Researcher: A binder for the bacterial ribosomal silencing factor RsfS has to cover exposed aromatic and aliphatic side chains while accommodating the charged groups around them. We have a target and a helical minibinder.

Target: MKNVKNTLNSKHMLSTISNLLSEHHAINITTIDVKQTTSFTDFMLICEGTSQRHIEALVDELIKSPLITVRNKSQNKCKDDLWMVVDCLDVVVHIMHKDARHHYQLEKLWEPI

Starting binder: SRRAEAGLARLEEVIESGGSEEEFIRAFQEAVRVLPGKSEEASFLYLLMPRLYEEWVDKRESQ

Structure prediction before any mutation:
């Protein structure tokens, strides 16, 4: 009960981000609730783009949306595959080429041990 | 800041040794926890996460 208002606000932001990414054809969108693991953010969202250009376009859509606040972003090349991280305050978004996603299986870091 | 330095040093140690998945998760979460909350340092650590994660995975696979 005591975190209901904050949870509803960040879940609304999560839904907004997820819908935007889906509308622009991001693949395999997975969300992970990390509120019990860290105080930095509420959710991790992990998805795939089909190409470097597609991944960059997805990041651009997040940045230009008036509904989404982006604090910072980074571009990483992991074994020549693009991996973008976008810090949207209550949601941290990972947009990866599918090969990087399959190789590193980032979701495991946030699963209960 | 001394706590932050110790947390980052521990994370580096786990990465360099190719520690277990549990060790890496705990070291990463501790490094983030001991930083001032919502700090630029914490944001930077999350933005660098792909590089740190890749380094740890590659180290484990090389063993």
């Amino acid at each position: 009960m005591k975190n209901v208002k904050n949870t509803l606000n960040s879940k609304h932001m999560l839904s907004t981000i997820s819908n935007l990414l889906s509308e622009h054809h991001a693949i395999n969108i997975t969300t992970i609730d990390v509120k019990q693991t860290t105080s930095f953010t509420d959710f991790m969202l992990i998805c795939e783009g089909t190409s470097q250009r597609h991944i960059e376009a997805l990041v651009d859509e997040l940045i230009k949306s008036p509904l989404i606040t982006v604090r910072n972003k980074s571009q990483n090349k992991c074994k020549d595959d693009l991996w973008m991280v976008v810090d949207c305050l209550d949601v941290v978004v990972h947009i990866m080429h599918k090969d990087a996603r399959h190789h590193y299986q980032l979701e495991k870091l946030w699963e209960p041990i | 800041s001394r706590r932050a330095e110790a947390g980052l040093a521990r994370l580096e140690e786990v990465i360099e040794s190719g520690g277990s998945e549990e060790e890496f998760i705990r070291a990463f979460q501790e490094a983030v926890r001991v930083l001032p909350g919502k700090s630029e340092e914490a944001s930077f650590l999350y933005l660098l996460m792909p590089r740190l994660y890749e380094e740890w995975v590659d180290k484990r696979e090389s063993q």

Modeller: All structures and outcomes here are computed, and none is measured.

Researcher: What does F24H/Y53E/E54H do to the starting binder?

Modeller: Predicted binding is far weaker. Binder Phe24 and Tyr53 originally touch target Leu109, while Tyr53 and Glu54 meet target Tyr104. The variant has no reliable placement, so its contacts are unknown, but polar groups plausibly suit this greasy patch poorly.

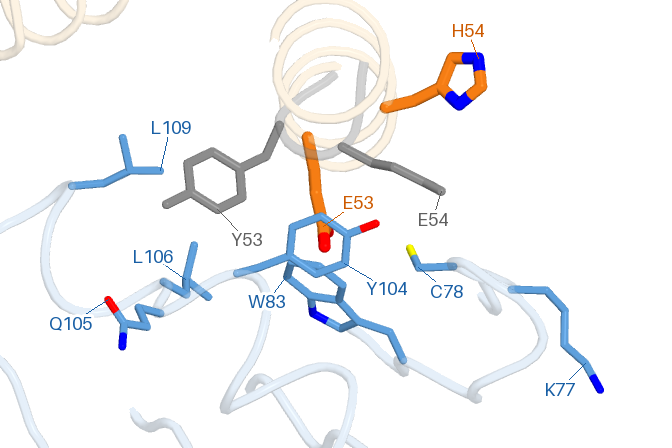
Y53E/E54H, overlaid on the earlier pose near target Tyr104 and Leu109, with old side chains gray, new ones orange and target residues blue. In every panel, a dashed line is a polar contact in that particular model; the text counts only contacts that most of the models share.

Researcher: And Q29F/A42Y, also from the start?

Modeller: Much weaker predicted binding, again with an uncertain pose. Binder Gln29 originally grazes target Thr37 and Leu109, and binder Ala42 sits against target Phe40. Large rings may not fit there.

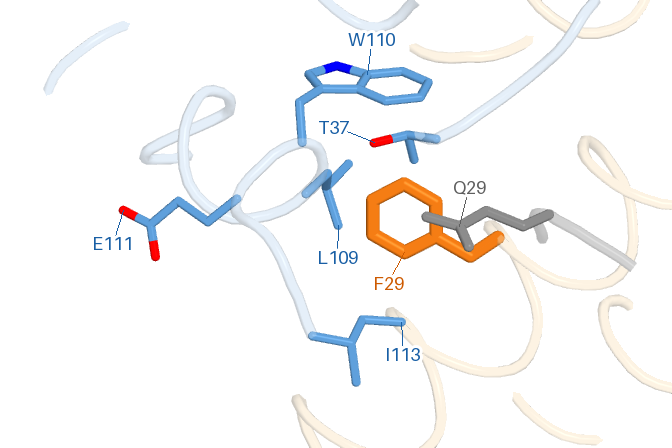
Q29F beside target Thr37, Leu109 and Trp110.

Researcher: How about Y46M/Y53F, in helix 3?

Modeller: Predicted binding is stronger, making this the current lead. Binder Phe53 gives up tyrosine's hydrogen bond to the target Tyr104 backbone, but keeps touching Tyr104 and Leu109 and adds Trp83. Binder Met46 retains target Phe40 while losing Thr38, Met44 and Trp110. Better nonpolar burial at 53 could explain the gain, though neither edit is isolated.

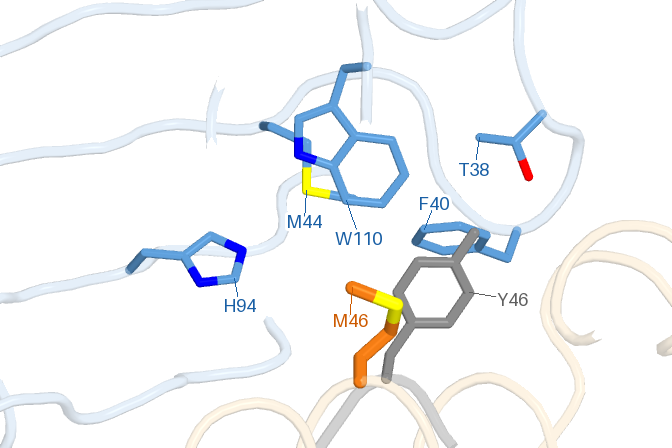
Y46M near target Phe40, Met44 and Trp110.

Researcher: What follows from S39T/L47M/P50I?

Modeller: Far stronger predicted binding, and all these edits carry forward. Binder Met47 keeps target Val85 and trades Asn72, Lys73 and Ser74 for Asn76. Binder Ile50 covers target Trp83 and Val85 as proline did, while position 39 still only brushes target Arg71. Binder helix 2 also gains contacts with target Lys108, Leu109 and Ile113. Removing a mid-helix proline may steady the whole binding face.

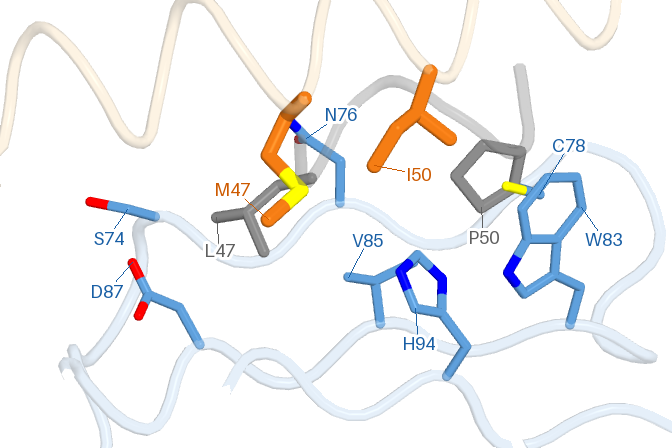
L47M/P50I near target Asn76, Trp83 and Val85.

Researcher: Does E22H/V32M, in helix 2, change anything?

Modeller: Predicted binding is about level, so the current lead stays. Binder His22 leans more closely on target Ile113 than glutamate did. Binder Met32 repeats valine's contacts with target Thr38 and Trp110, so its extra length seems to add little.

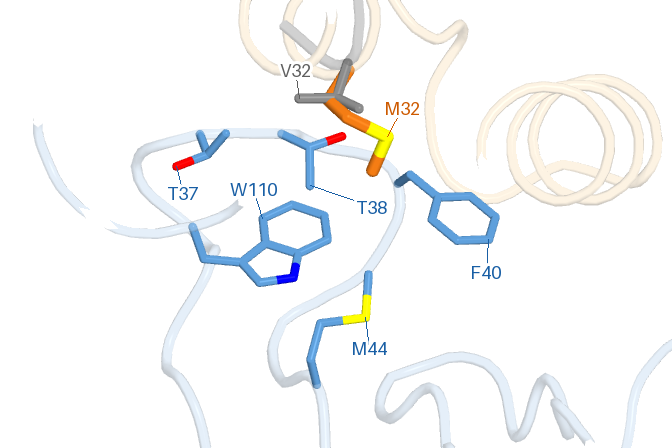
V32M near target Thr38 and Trp110.

Researcher: What about K38G/R51N/F53M?

Modeller: It is set aside, with far weaker predicted binding. Glycine removes binder Lys38's salt bridges to target Asp42 and Asp90 and its packing against Phe40 and Thr41. Binder Asn51 loses arginine's hydrogen bond to the target Lys77 backbone, and Met53 loses target Leu106. Any of these could contribute.

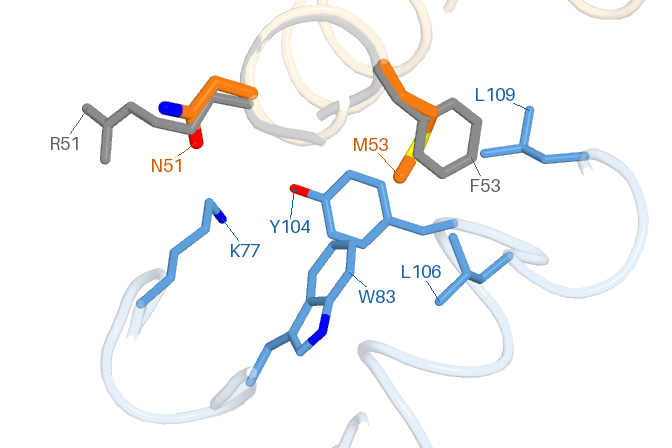
F53M/R51N near target Lys77, Trp83 and Leu106.

Researcher: And M46V/V57M?

Modeller: Binding is predicted to weaken. Binder Val46 keeps target Phe40 but misses Trp110, which Met46 reaches in the current lead. Binder Met57 meets target His103 and Tyr104 just as valine does. The shorter reach at 46 is the likelier cost.

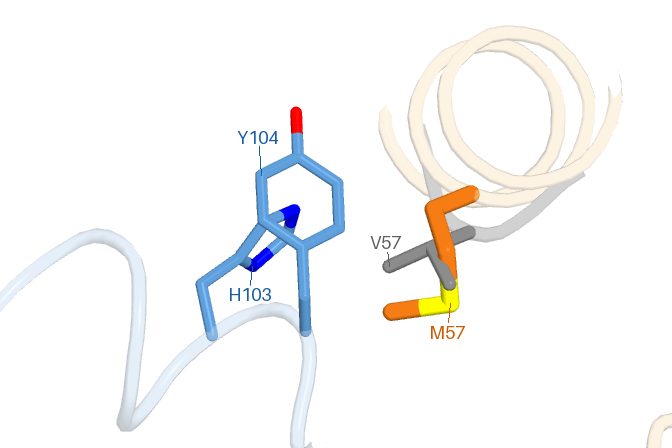
V57M beside target His103 and Tyr104.

Researcher: How does V32S/F53L/E54D fare?

Modeller: Predicted binding is weaker here too. Binder Ser32 keeps the backbone hydrogen bond to target Thr38 but loses the packing there, and Leu53 loses target Leu106. Binder Asp54 hydrogen-bonds to target Tyr104 instead of the Lys79 backbone, while binder Asp58 loses its bonds to target His103 and Tyr104. Shorter side chains may loosen this end of helix 3.

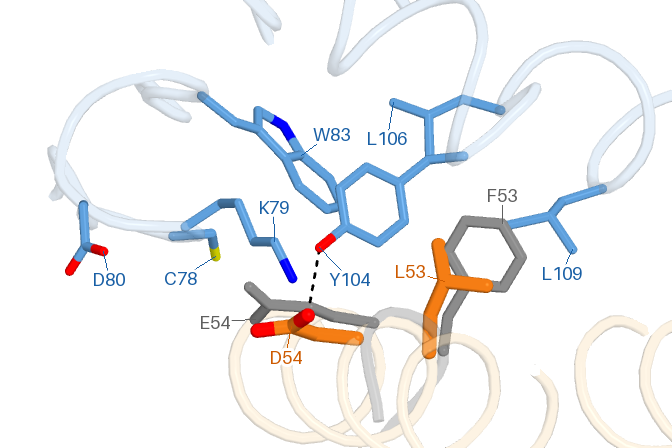
F53L/E54D near target Lys79, Tyr104 and Leu106.

Researcher: What happens with Q29N/D58T?

Modeller: The prediction is weaker binding. Binder Gln29 now hydrogen-bonds to the backbone of target Leu109 and Glu111, which the shorter asparagine apparently cannot reach. Threonine at 58 forfeits aspartate's salt bridge to target Lys79 and hydrogen bonds to His103 and Tyr104. Both edits remove polar links, and their costs cannot be separated.

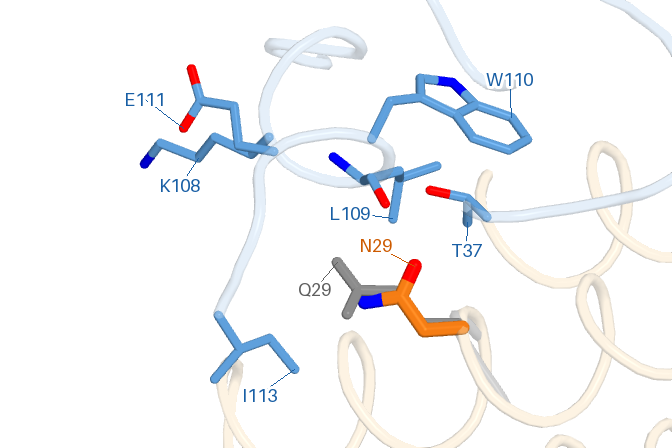
Q29N near target Leu109 and Glu111.

Researcher: And R33K/F53M?

Modeller: Predicted binding weakens, though the contacts hardly say why. Binder residue 33 only skims target Thr37 either way, and Met53 keeps phenylalanine's target partners Trp83, Tyr104, Leu106 and Leu109. A rigid ring may fill that space better than a flexible chain.

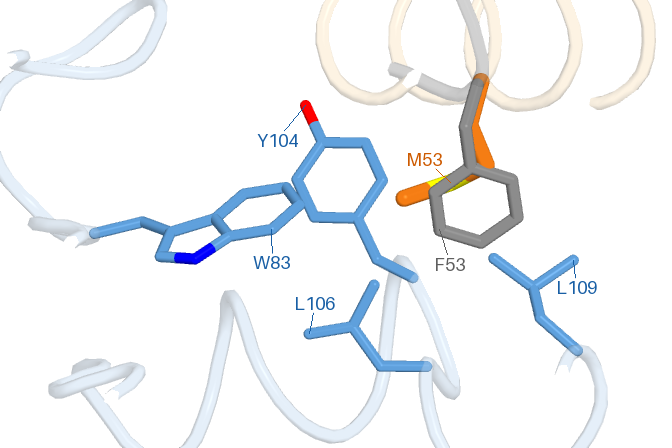
F53M among target Trp83, Tyr104, Leu106 and Leu109.

Researcher: What comes of K38P/E54A?

Modeller: Little changes in predicted binding, and the current lead stays. Binder Pro38 loses the salt bridges but makes a backbone hydrogen bond to target Arg71. Binder Ala54 keeps target Tyr104 and loses Lys79, while binder Met46 gains target Met44. Neither original charge appears indispensable, perhaps because proline stiffens the loop and alanine favors a helix.

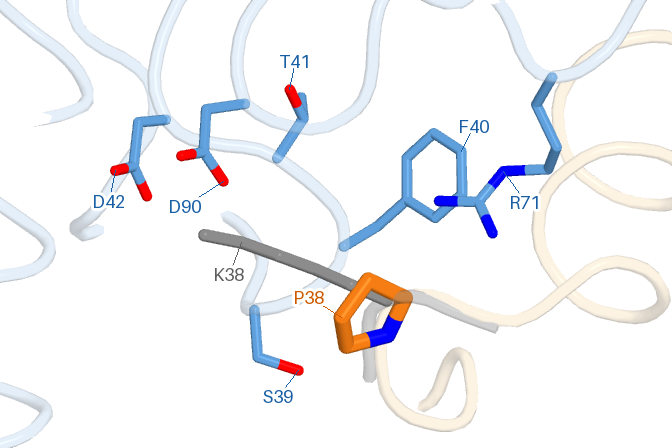
K38P near target Asp42, Arg71 and Asp90.

Researcher: How about F28W/L35V/M47Q?

Modeller: Predicted binding is roughly unchanged, so these edits are not kept. Binder Trp28 covers target Leu109 and Trp110 as phenylalanine does. Binder Val35 keeps target Phe40 but loses a backbone hydrogen bond to Ser39, and Gln47 loses target Val85. These positions seem tolerant, unless the effects cancel.

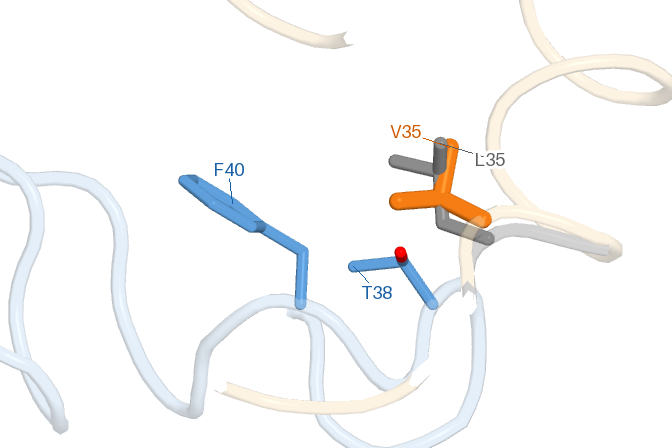
L35V near target Thr38 and Phe40.

Researcher: And P36Y/R51E?

Modeller: That gives much weaker predicted binding. Binder Tyr36, like proline, makes only glancing contact around target Ser39. Binder Glu51 loses the bond to the target Lys77 backbone, since a carboxylate cannot replace arginine as a donor. This echoes the variant containing R51N, although losing the loop's proline could also matter.

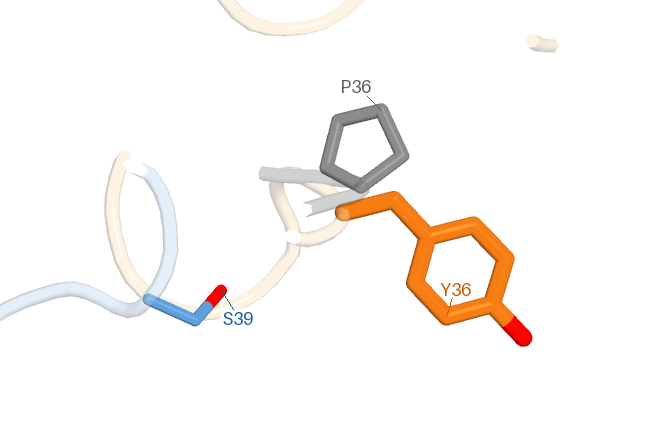
P36Y beside target Ser39.

Researcher: What does E22V/K38L do?

Modeller: Binding is predicted to be far weaker. Binder residue 22 stays marginal to target Ile113. Binder Leu38 finds target Leu89 but abandons Phe40, Thr41, Asp42 and Asp90, and binder Gly37 loses its backbone bond to target Ser39. Leucine offers neither lysine's charge nor proline's rigidity, which may explain the drop.

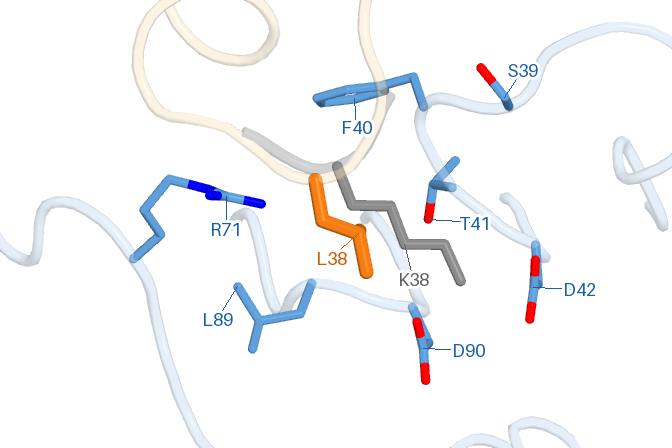
K38L near target Asp42, Leu89 and Asp90.

Researcher: What about V32A/M46Y?

Modeller: Predicted binding is stronger, and this becomes the current lead. Binder Tyr46 keeps methionine's target partners Phe40 and Trp110, adds Met44 and His94, and hydrogen-bonds to His94. Binder Ala32 retains target Trp110 and the backbone bond to Thr38. The starting design also has Tyr46, but bonded to target Thr38, so the altered surroundings, perhaps including the smaller Ala32, may let the ring sit differently.

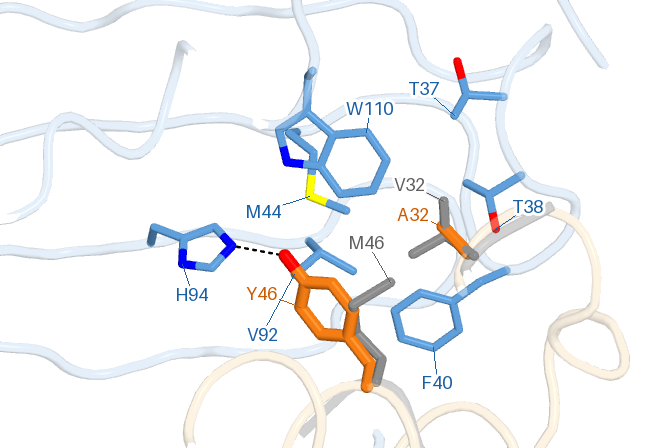
M46Y/V32A near target Met44, His94 and Trp110.

Researcher: And P36H/K38V/F53Y?

Modeller: Weaker predicted binding, so the current lead stands. Binder His36 remains peripheral, and Val38 trades the salt bridges for contact with target Leu89. Binder Tyr53 regains the hydrogen bond to the target Tyr104 backbone but loses Trp83, suggesting that the hydroxyl pulls the ring away from that neighbor.

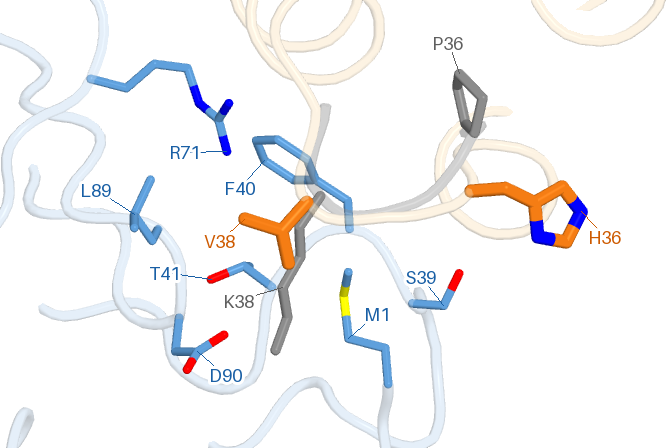
K38V/P36H near target Ser39, Leu89 and Asp90.

Researcher: Which design is best overall?

Modeller: The one produced by V32A/M46Y. Its net edits from the start are V32A/S39T/L47M/P50I/Y53F, its predicted binding is far stronger, and its interface is modelled with confidence.

Final binder: SRRAEAGLARLEEVIESGGSEEEFIRAFQEAARVLPGKTEEASFLYMLMIRLFEEWVDKRESQ

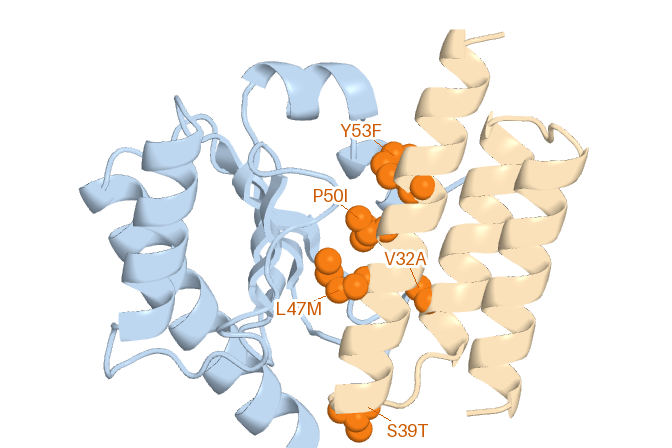
The final complex, with the target pale blue, the binder pale orange and side chains that differ from the start as orange spheres.

Researcher: What does this target want from a binder?

Modeller: The predictions favor a nonpolar core along helix 3. Binder Tyr46 spans target Phe40, Met44, His94 and Trp110, Ile50 covers target Trp83, and Phe53 fits among target Trp83, Tyr104, Leu106 and Leu109. Helix 2 adds Phe24, Ile25 and Phe28 against target Leu109, with a small Ala32 beside target Trp110.

Around that core, they favor polar groups with the right reach and charge: binder Gln29 and Arg51 for the target backbone, Asp58 for target Lys79, and Lys38 for target Asp42 and Asp90, though proline appears tolerable at 38.

The predictions argue against proline at binder position 50, valine at 46, charged or aliphatic replacements at 53, glycine, leucine or valine at 38, losing Arg51, and large rings at 29 and 42 together. Every variant combines edits, so these preferences remain inferences.